# Minibinder mutations against a Paenibacillus HicA toxin

The target is a type II toxin-antitoxin system HicA family toxin from Paenibacillus.

Target sequence: MAACDPWKYTNVTGEVFRTLRSLAQKEGFHIPNAPSGEFSIRKGGMSLNFHYSWNQNNGGLTITCLKKPSLIGCPMVKGIADQILRQSGGRPA

Starting binder sequence: HRKRKLKRMMEAIARQAPIVIRRLRRKGASPETIREIYEEFQAMYNFLRYFYDNDDGDGDEDEDADDFIIYHFYRFLFSDDFRRNIARLIDAQ

Predicted structure:
């Protein structure tokens, strides 16, 4: 059971996806070089798990937060994800 | 501004943690649940403390990314979403 409803993004081209992976690596976590997969973020004792599914043909990307701390709200996590996507060239749907 | 925001957030967490723990105990939450929530409060506090202790004001390029994370955390902690998450957690006991 996912912790949050899925979030959808558009305009996620190959270059945008590479930029996302580069930003993730810079922050110390790994997004697979694949159209879909899972990744984890561990910062300051907080741990979050995500699934993503990327349609390279239409630029659609879906991110689902699978696990998060109970006290952390989904809108907060989405706000951060939305901003990272915008910085990479994508658009929240 | 950054250290002041971080200090306010850390103080809010420290204030809320014992209140939430007492409410969970009154609702009959298990010792495991109480421990888990206490550890989540500690993780949030330590996450913010890391930024607070490492804010030397030197203008490191990574600080722009940290600023928007801190901004979203600030908005969350002082929002209805945080209070609703707490209420949902307590009502689930």
């Amino acid at each position: 059971m996912a912790a949050c409803d899925p979030w959808k993004y558009t305009n996620v081209t190959g270059e945008v996806f590479r930029t996302l992976r580069s930003l993730a690596q810079k922050e110390g976590f790994h997004i697979p070089n694949a159209p879909s997969g899972e990744f984890s973020i561990r910062k300051g004792g907080m741990s979050l798990n995500f699934h993503y599914s990327w349609n390279q043909n239409n630029g659609g990307l879906t991110i689902t937060c699978l696990k998060k701390p109970s006290l952390i709200g989904c809108p907060m996590v989405k706000g951060i994800a939305d901003q990272i996507l915008r910085q990479s060239g994508g658009r929240p749907a | 501004h950054r250290k002041r925001k971080l200090k306010r957030m850390m103080e809010a967490i420290a204030r809320q943690a014992p209140i939430v723990i007492r409410r969970l105990r009154r609702k009959g939450a298990s010792p495991e649940t109480i421990r888990e929530i206490y550890e989540e409060f500690q993780a949030m506090y330590n996450f913010l403390r890391y930024f607070y202790d490492n804010d030397d004001g030197d203008g490191d390029e990574d600080e722009d990314a940290d600023d928007f994370i801190i901004y979203h955390f600030y908005r969350f902690l002082f929002s209805d979403d945080f209070r609703r998450n707490i209420a949902r957690l307590i009502d689930a006991q």

All structures and binding effects described here are computed rather than measured.

## Design 1

Does mutating the binder's asparagine 46 to aspartate and glutamate 63 to phenylalanine improve predicted binding over the starting sequence?

Result: Yes, the prediction improves, and this design becomes the reference, the best so far, on which the next mutations are made.

Glu63, in a binder loop, has no stable contact, whereas Phe63 lies against the target's Leu23 and Gln87. Position 46 only grazes the target's Gly44 either way. The binder's His72 and Asn85 also gain hydrogen bonds to target backbone, although its Asp66 approaches the like-charged target Glu27. The ring's new nonpolar contact is the likelier benefit, but neither mutation is tested alone.

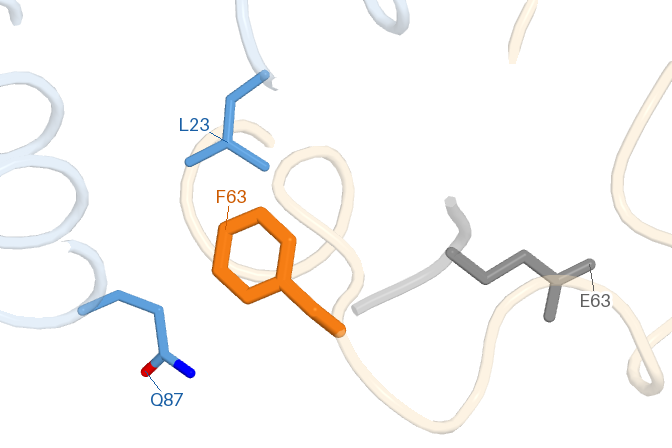
Glutamate 63 to phenylalanine near the target's Leu23 and Gln87, with the old binder overlaid on the new pose (old side chain gray, new orange, target residues blue). In every panel, a dashed line is a polar contact in that particular model; the text follows the consensus of the predictions, so the two can differ.

## Design 2

Would you expect phenylalanine 63 to serine and histidine 72 to valine to loosen the binder's hold?

Result: Yes, the predicted hold loosens, and the reference stays.

Ser63 gives up the ring's contacts with the target's Leu23 and Gln87. In the binder's third helix, His72 hydrogen-bonds to the target's Gln83 and Gly79 backbone; valine's side chain cannot, and it keeps only the packing against target Ile80. Either loss could explain the decline.

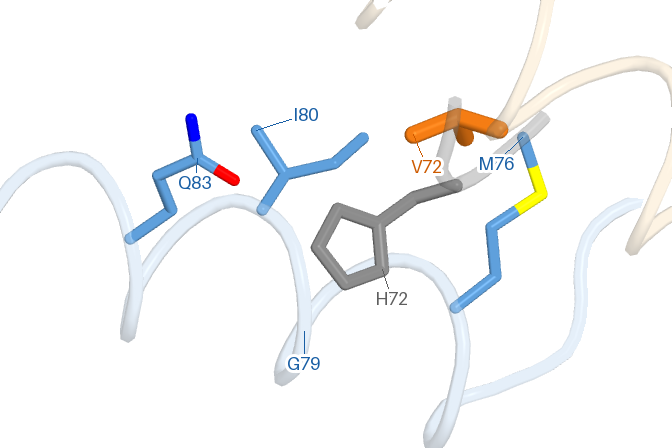
Histidine 72 to valine, with the target's Gly79, Ile80 and Gln83.

## Design 3

Should I prioritize phenylalanine 41 to lysine with aspartate 81 to glycine when choosing binders to make?

Result: No, predicted binding falls steeply, so both are dropped.

No reliable complex emerges, leaving no new contacts to inspect. Phe41, in the binder's second helix, rests on the target's Leu71, where a charged lysine would be a poor partner. Asp81 only brushes the target's Pro75, but a flexible glycine could destabilize the binder's fourth helix.

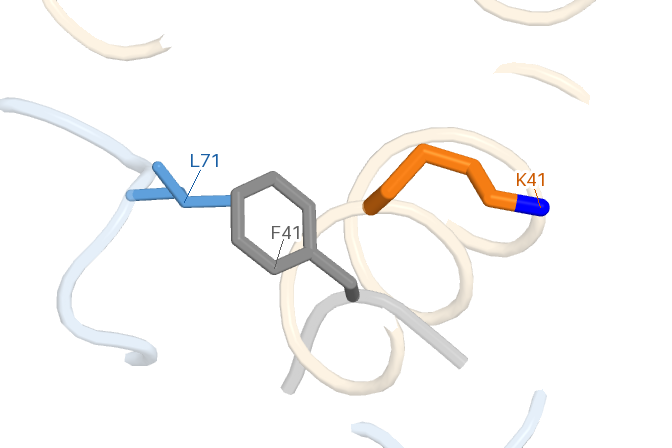
Phenylalanine 41 to lysine, with the target's Leu71.

## Design 4

With phenylalanine 63 to methionine and isoleucine 86 to methionine, does predicted binding retain, exceed or fall short of the reference level?

Result: It falls short, and neither mutation is kept.

Met63 finds no lasting contact where the ring meets the target's Leu23 and Gln87. Position 86 stays at the fringe of target Leu71, while the binder's Ala43 and Ile69 lose packing. A flexible, greasy chain may be an inadequate substitute for a flat ring at 63.

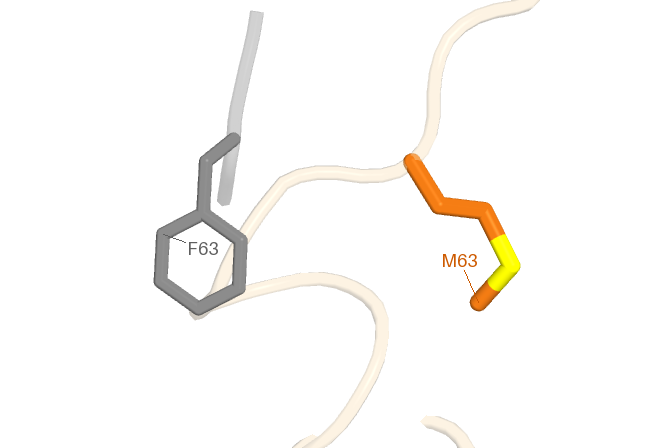
Phenylalanine 63 to methionine, with the old binder overlaid on the new pose and no target residue near enough to draw.

## Design 5

What's the verdict on phenylalanine 41 to aspartate and phenylalanine 47 to tyrosine?

Result: Unfavorable, with much weaker predicted binding. The reference stands.

The binder cannot be placed with confidence. Aspartate replaces the ring beside the target's Leu71 with a charge, and tyrosine adds a hydroxyl to the ring that lies on the target's Lys43 and Met46. The parallel with design 3 casts suspicion on charge at 41, without clearing the tyrosine.

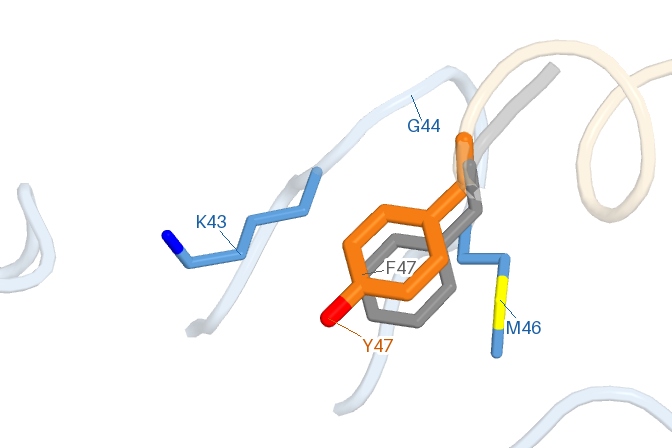
Phenylalanine 47 to tyrosine, overlaid on the earlier pose, with the target's Lys43, Gly44 and Met46.

## Design 6

Do histidine 72 to leucine and asparagine 85 to glutamine improve predicted binding?

Result: No, the prediction is a regression, and both are discarded.

Leu72 still fits against the target's Gly79 and Ile80 but loses histidine's hydrogen bonds. Gln85 shifts its hydrogen bond from the backbone of target Leu71 to that of Ser70, and adds packing. Together with design 2, this suggests that the target's Gln83 favors a polar partner at binder position 72.

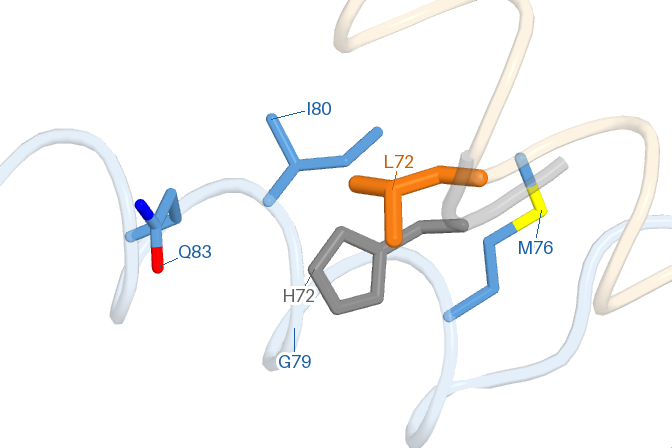
Histidine 72 to leucine, with the target's Gly79, Ile80 and Gln83.

## Design 7

Would you expect phenylalanine 68 to isoleucine and histidine 72 to asparagine to loosen the hold?

Result: No, the predicted hold tightens, making this the new reference.

Ile68 keeps contact with the target's Gln83 and Ile84 and trades Gln87 for the more hydrophobic Ile80. Asn72 loses the bond to the target's Gly79 backbone but, unlike valine or leucine, preserves the one to Gln83. The pair may simply fit this target helix better; their contributions cannot be separated.

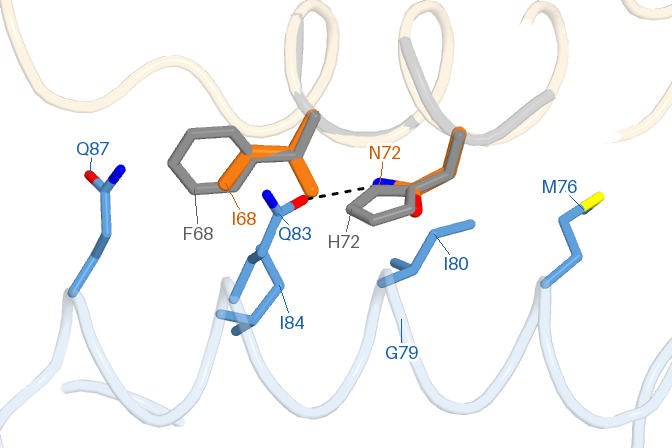
Histidine 72 to asparagine and phenylalanine 68 to isoleucine, with the target's Gly79, Ile80, Gln83 and Ile84.

## Design 8

Should I prioritize phenylalanine 73 to isoleucine with phenylalanine 76 to leucine?

Result: No, predicted binding drops sharply, and the reference is unchanged.

Both rings project from the binder's third helix onto the target's Ile72 and Met76. Ile73 now merely skims target Met46, and Leu76 keeps Met76 but loses the target's Ile72 and Gly73. The binder's Met44 also loses its packing on target Leu71 and Ile72. Shrinking both residues together probably leaves this hydrophobic patch underfilled.

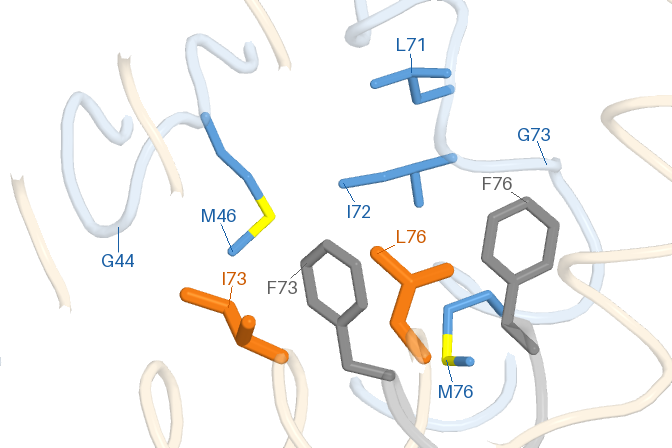
Phenylalanine 76 to leucine and phenylalanine 73 to isoleucine, with the target's Met46, Ile72, Gly73 and Met76.

## Design 9

Does a design with glutamate 40 to glutamine and alanine 65 to aspartate retain, exceed or fall short of the reference's predicted binding?

Result: It falls far short and is set aside.

Gln40 preserves glutamate's hydrogen bonding to the target's Ser70 and Leu71. Asp65 exchanges alanine's contact with target Glu27 for a hydrogen bond to Gln87, and the binder's Phe63 loses both target Leu23 and Gln87. A negative charge near Glu27 may disturb this stretch of the binder, though losing the charge at 40 could also matter.

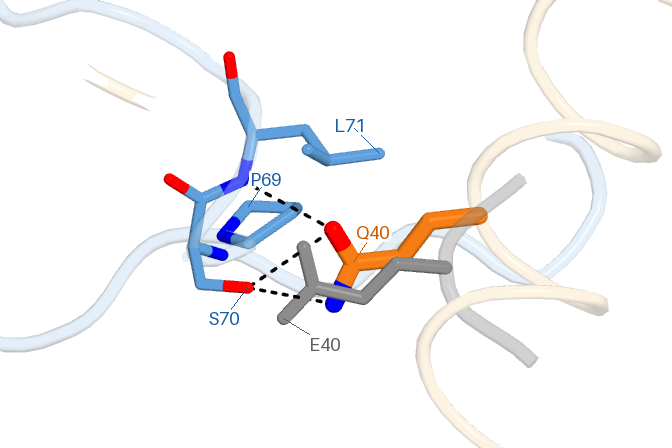
Glutamate 40 to glutamine, with the target's Pro69, Ser70 and Leu71.

## Design 10

What's the verdict on isoleucine 68 to tyrosine and phenylalanine 76 to histidine?

Result: Strongly unfavorable for predicted binding, so neither is carried forward.

Tyr68 touches only the target's Gln83, abandoning Ile80 and Ile84. His76 hydrogen-bonds to the backbone of target Leu71 and Gly73 but loses packing on Ile72 and Gly73. The binder's Asn85 also loses its bond to target Leu71. The new polar interactions apparently do not repay what is lost.

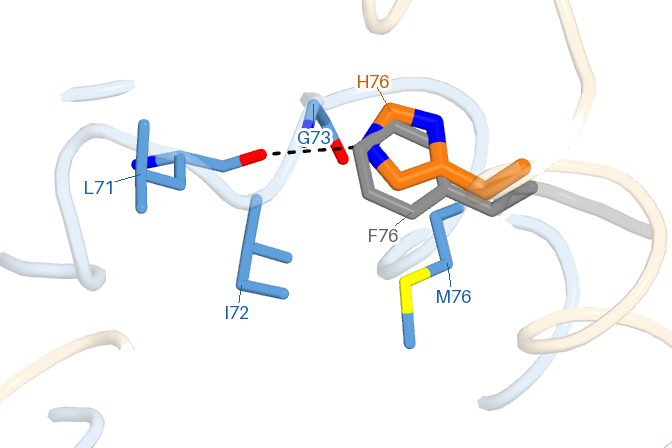
Phenylalanine 76 to histidine, with the target's Leu71, Ile72, Gly73 and Met76.

## Design 11

Do phenylalanine 63 to leucine and phenylalanine 76 to histidine improve predicted binding?

Result: No, predicted binding regresses, and the reference stays.

Leu63 hardly reaches the target's Gln87, whereas phenylalanine covers its Leu23, Ile84 and Gln87. His76 keeps target Ile72 and Met76 and bonds to the Leu71 backbone, while the binder's Asn85 again loses that partner. The milder decline than in design 10 hints that Tyr68 carries a cost there.

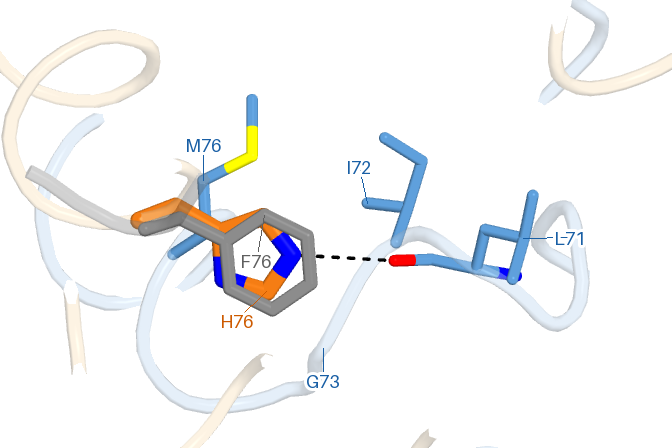
Phenylalanine 76 to histidine, with the target's Leu71, Ile72 and Met76.

## Design 12

Would you expect aspartate 46 to leucine and aspartate 81 to leucine to loosen the hold?

Result: Yes, the predicted hold loosens greatly, and both are dropped.

No trustworthy pose is found. The aspartates are only marginally in contact with the target's Gly44 and Pro75, so their contacts do not explain the drop. Removing these charges might affect the binder's own fold.

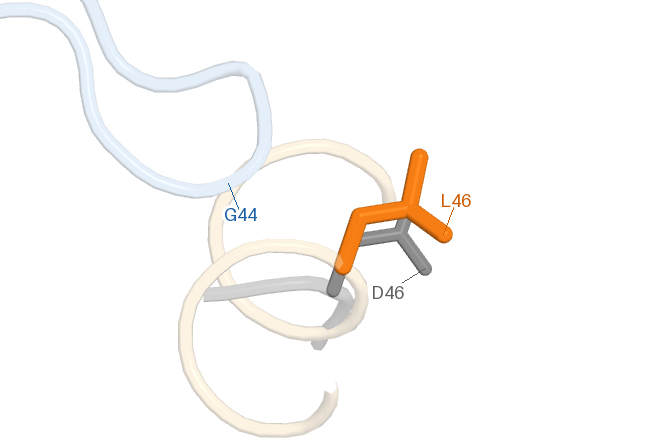
Aspartate 46 to leucine, overlaid on the earlier pose, with the target's Gly44.

## Design 13

Should I prioritize aspartate 46 to leucine with phenylalanine 63 to tryptophan?

Result: There is no particular reason to; predicted binding is about the same, and the reference stays.

Leu46, like aspartate, only grazes the target's Gly44. Trp63 trades phenylalanine's packing for a hydrogen bond from its own backbone to target Gln87, which may compensate. Since Leu46 is tolerated here, suspicion in design 12 shifts toward Leu81 or the combination.

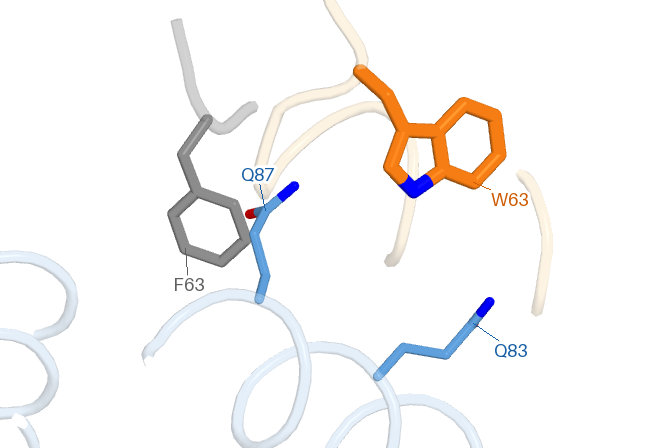
Phenylalanine 63 to tryptophan, with the old binder overlaid on the new pose, near the target's Gln83 and Gln87.

## Design 14

With phenylalanine 41 to histidine and isoleucine 86 to leucine, does predicted binding retain, exceed or fall short of the reference level?

Result: It falls short, and neither mutation is adopted.

His41 still rests on the target's Leu71, and position 86 remains peripheral, but the binder's Asn85 loses its bond to the Leu71 backbone. A polar ring may suit that leucine less than phenylalanine does, yet better than lysine or aspartate.

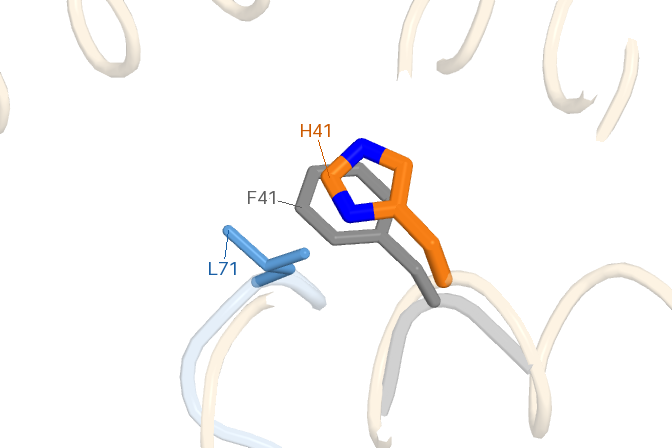
Phenylalanine 41 to histidine, with the target's Leu71.

## Design 15

What's the verdict on histidine 1 to serine and alanine 65 to leucine?

Result: Favorable: predicted binding improves, and this becomes the reference.

Position 1 has no persistent target contact before or after. Ala65 touches only the target's Glu27, whereas the longer Leu65 also reaches its Leu23 and Ile84. Added hydrophobic contact is the plausible gain, in contrast to the aspartate of design 9, though an indirect effect of Ser1 is not excluded.

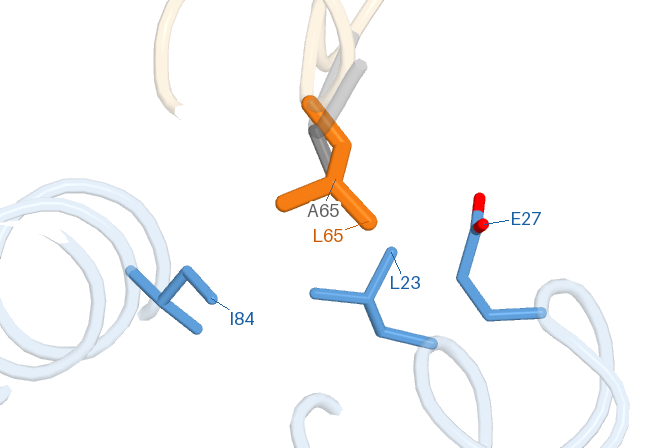
Alanine 65 to leucine, with the target's Leu23, Glu27 and Ile84.

## Design 16

Do phenylalanine 73 to leucine and leucine 89 to isoleucine improve predicted binding?

Result: Yes, the prediction improves, and both pass into the new reference.

Leu73 keeps the target's Met76 but releases its Ile72. In the binder's fourth helix, Ile89 settles against target Ser70 and Leu71, where leucine makes only glancing contact. The binder's Ile37 also reaches that leucine, while its Phe47 shifts from target Lys43 and Met46 to Gly44. Closer enclosure of Leu71 may outweigh the losses, and unlike design 8, this one keeps the binder's Phe76.

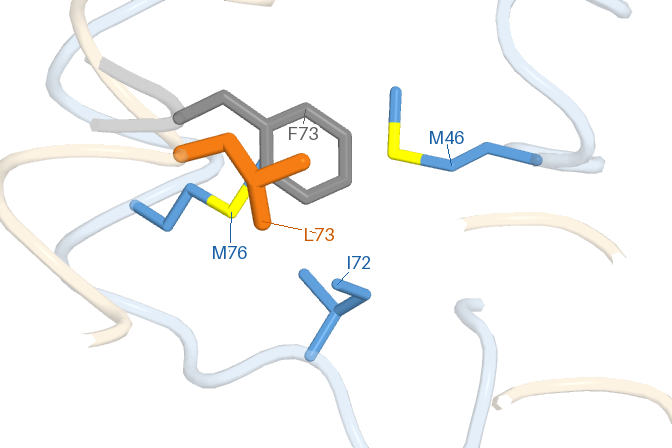
Phenylalanine 73 to leucine, with the target's Met46, Ile72 and Met76.

## Design 17

Would you expect aspartate 81 to valine and isoleucine 86 to tyrosine to loosen the hold?

Result: Yes, the predicted hold is far looser, and the reference stands.

Both positions remain at the margins of the target's Pro75 and Leu71, and the binder's Phe63 loses contact with target Glu27. These small changes do not account for so large a drop. Every design replacing Asp81 or Ile86 fares worse, which may reflect roles within the binder's fourth helix.

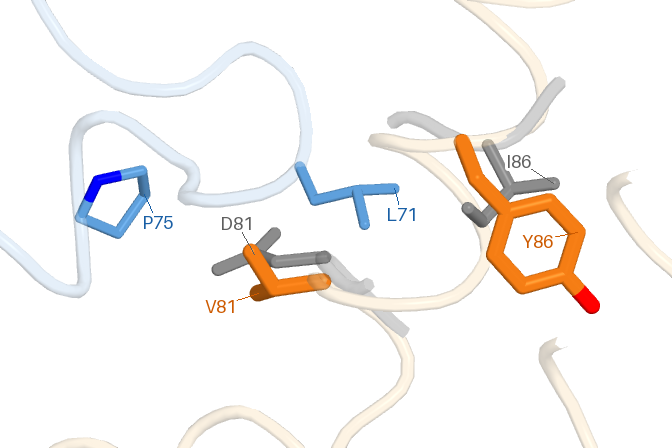
Aspartate 81 to valine and isoleucine 86 to tyrosine, with the target's Leu71 and Pro75.

## What this target wants

Design 16 is the best overall, with a confidently modelled interface and far better predicted binding than the start. It carries the mutations of designs 1, 7, 15 and 16.

Final binder sequence: SRKRKLKRMMEAIARQAPIVIRRLRRKGASPETIREIYEEFQAMYDFLRYFYDNDDGDGDEDFDLDDIIIYNLYRFLFSDDFRRNIARIIDAQ

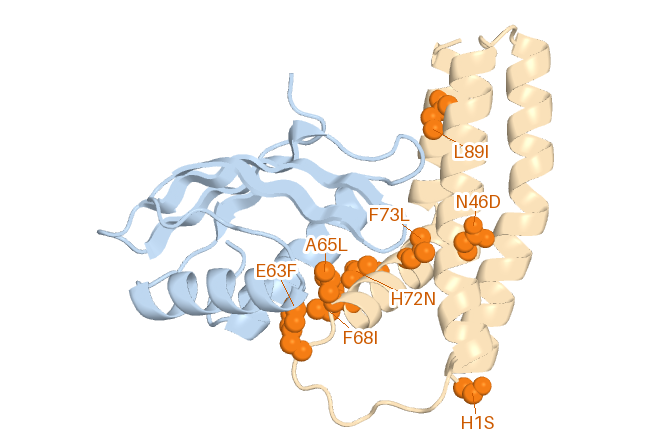
The final complex, with the target pale blue, the binder pale orange and side chains that differ from the start as orange spheres.

The predictions favor surrounding the target's Leu71 with hydrophobic side chains, here the binder's Ile37, Phe41, Met44, Phe76 and Ile89, while its Glu40 and Asn85 hydrogen-bond to the backbone of target Ser70 and Leu71. The binder's Phe76 also spans target Ile72, Gly73 and Met76, and with that ring present, leucine suffices at 73.

Along the target's Ile80 and Gln83, they favor isoleucine at binder position 68 and a hydrogen-bonding asparagine at 72. Around the target's Leu23 and Glu27, they favor an aromatic residue at 63 and leucine at 65. The binder's Asp66 adds a salt bridge to target Lys43.

They disfavor charged or polar residues at binder position 41, aspartate at 65, tyrosine at 68, nonpolar residues at 72, nonaromatic residues at 63, and replacing Phe76, Asp81 or Ile86. Because every design changes a pair of residues, these preferences for single positions remain inferences.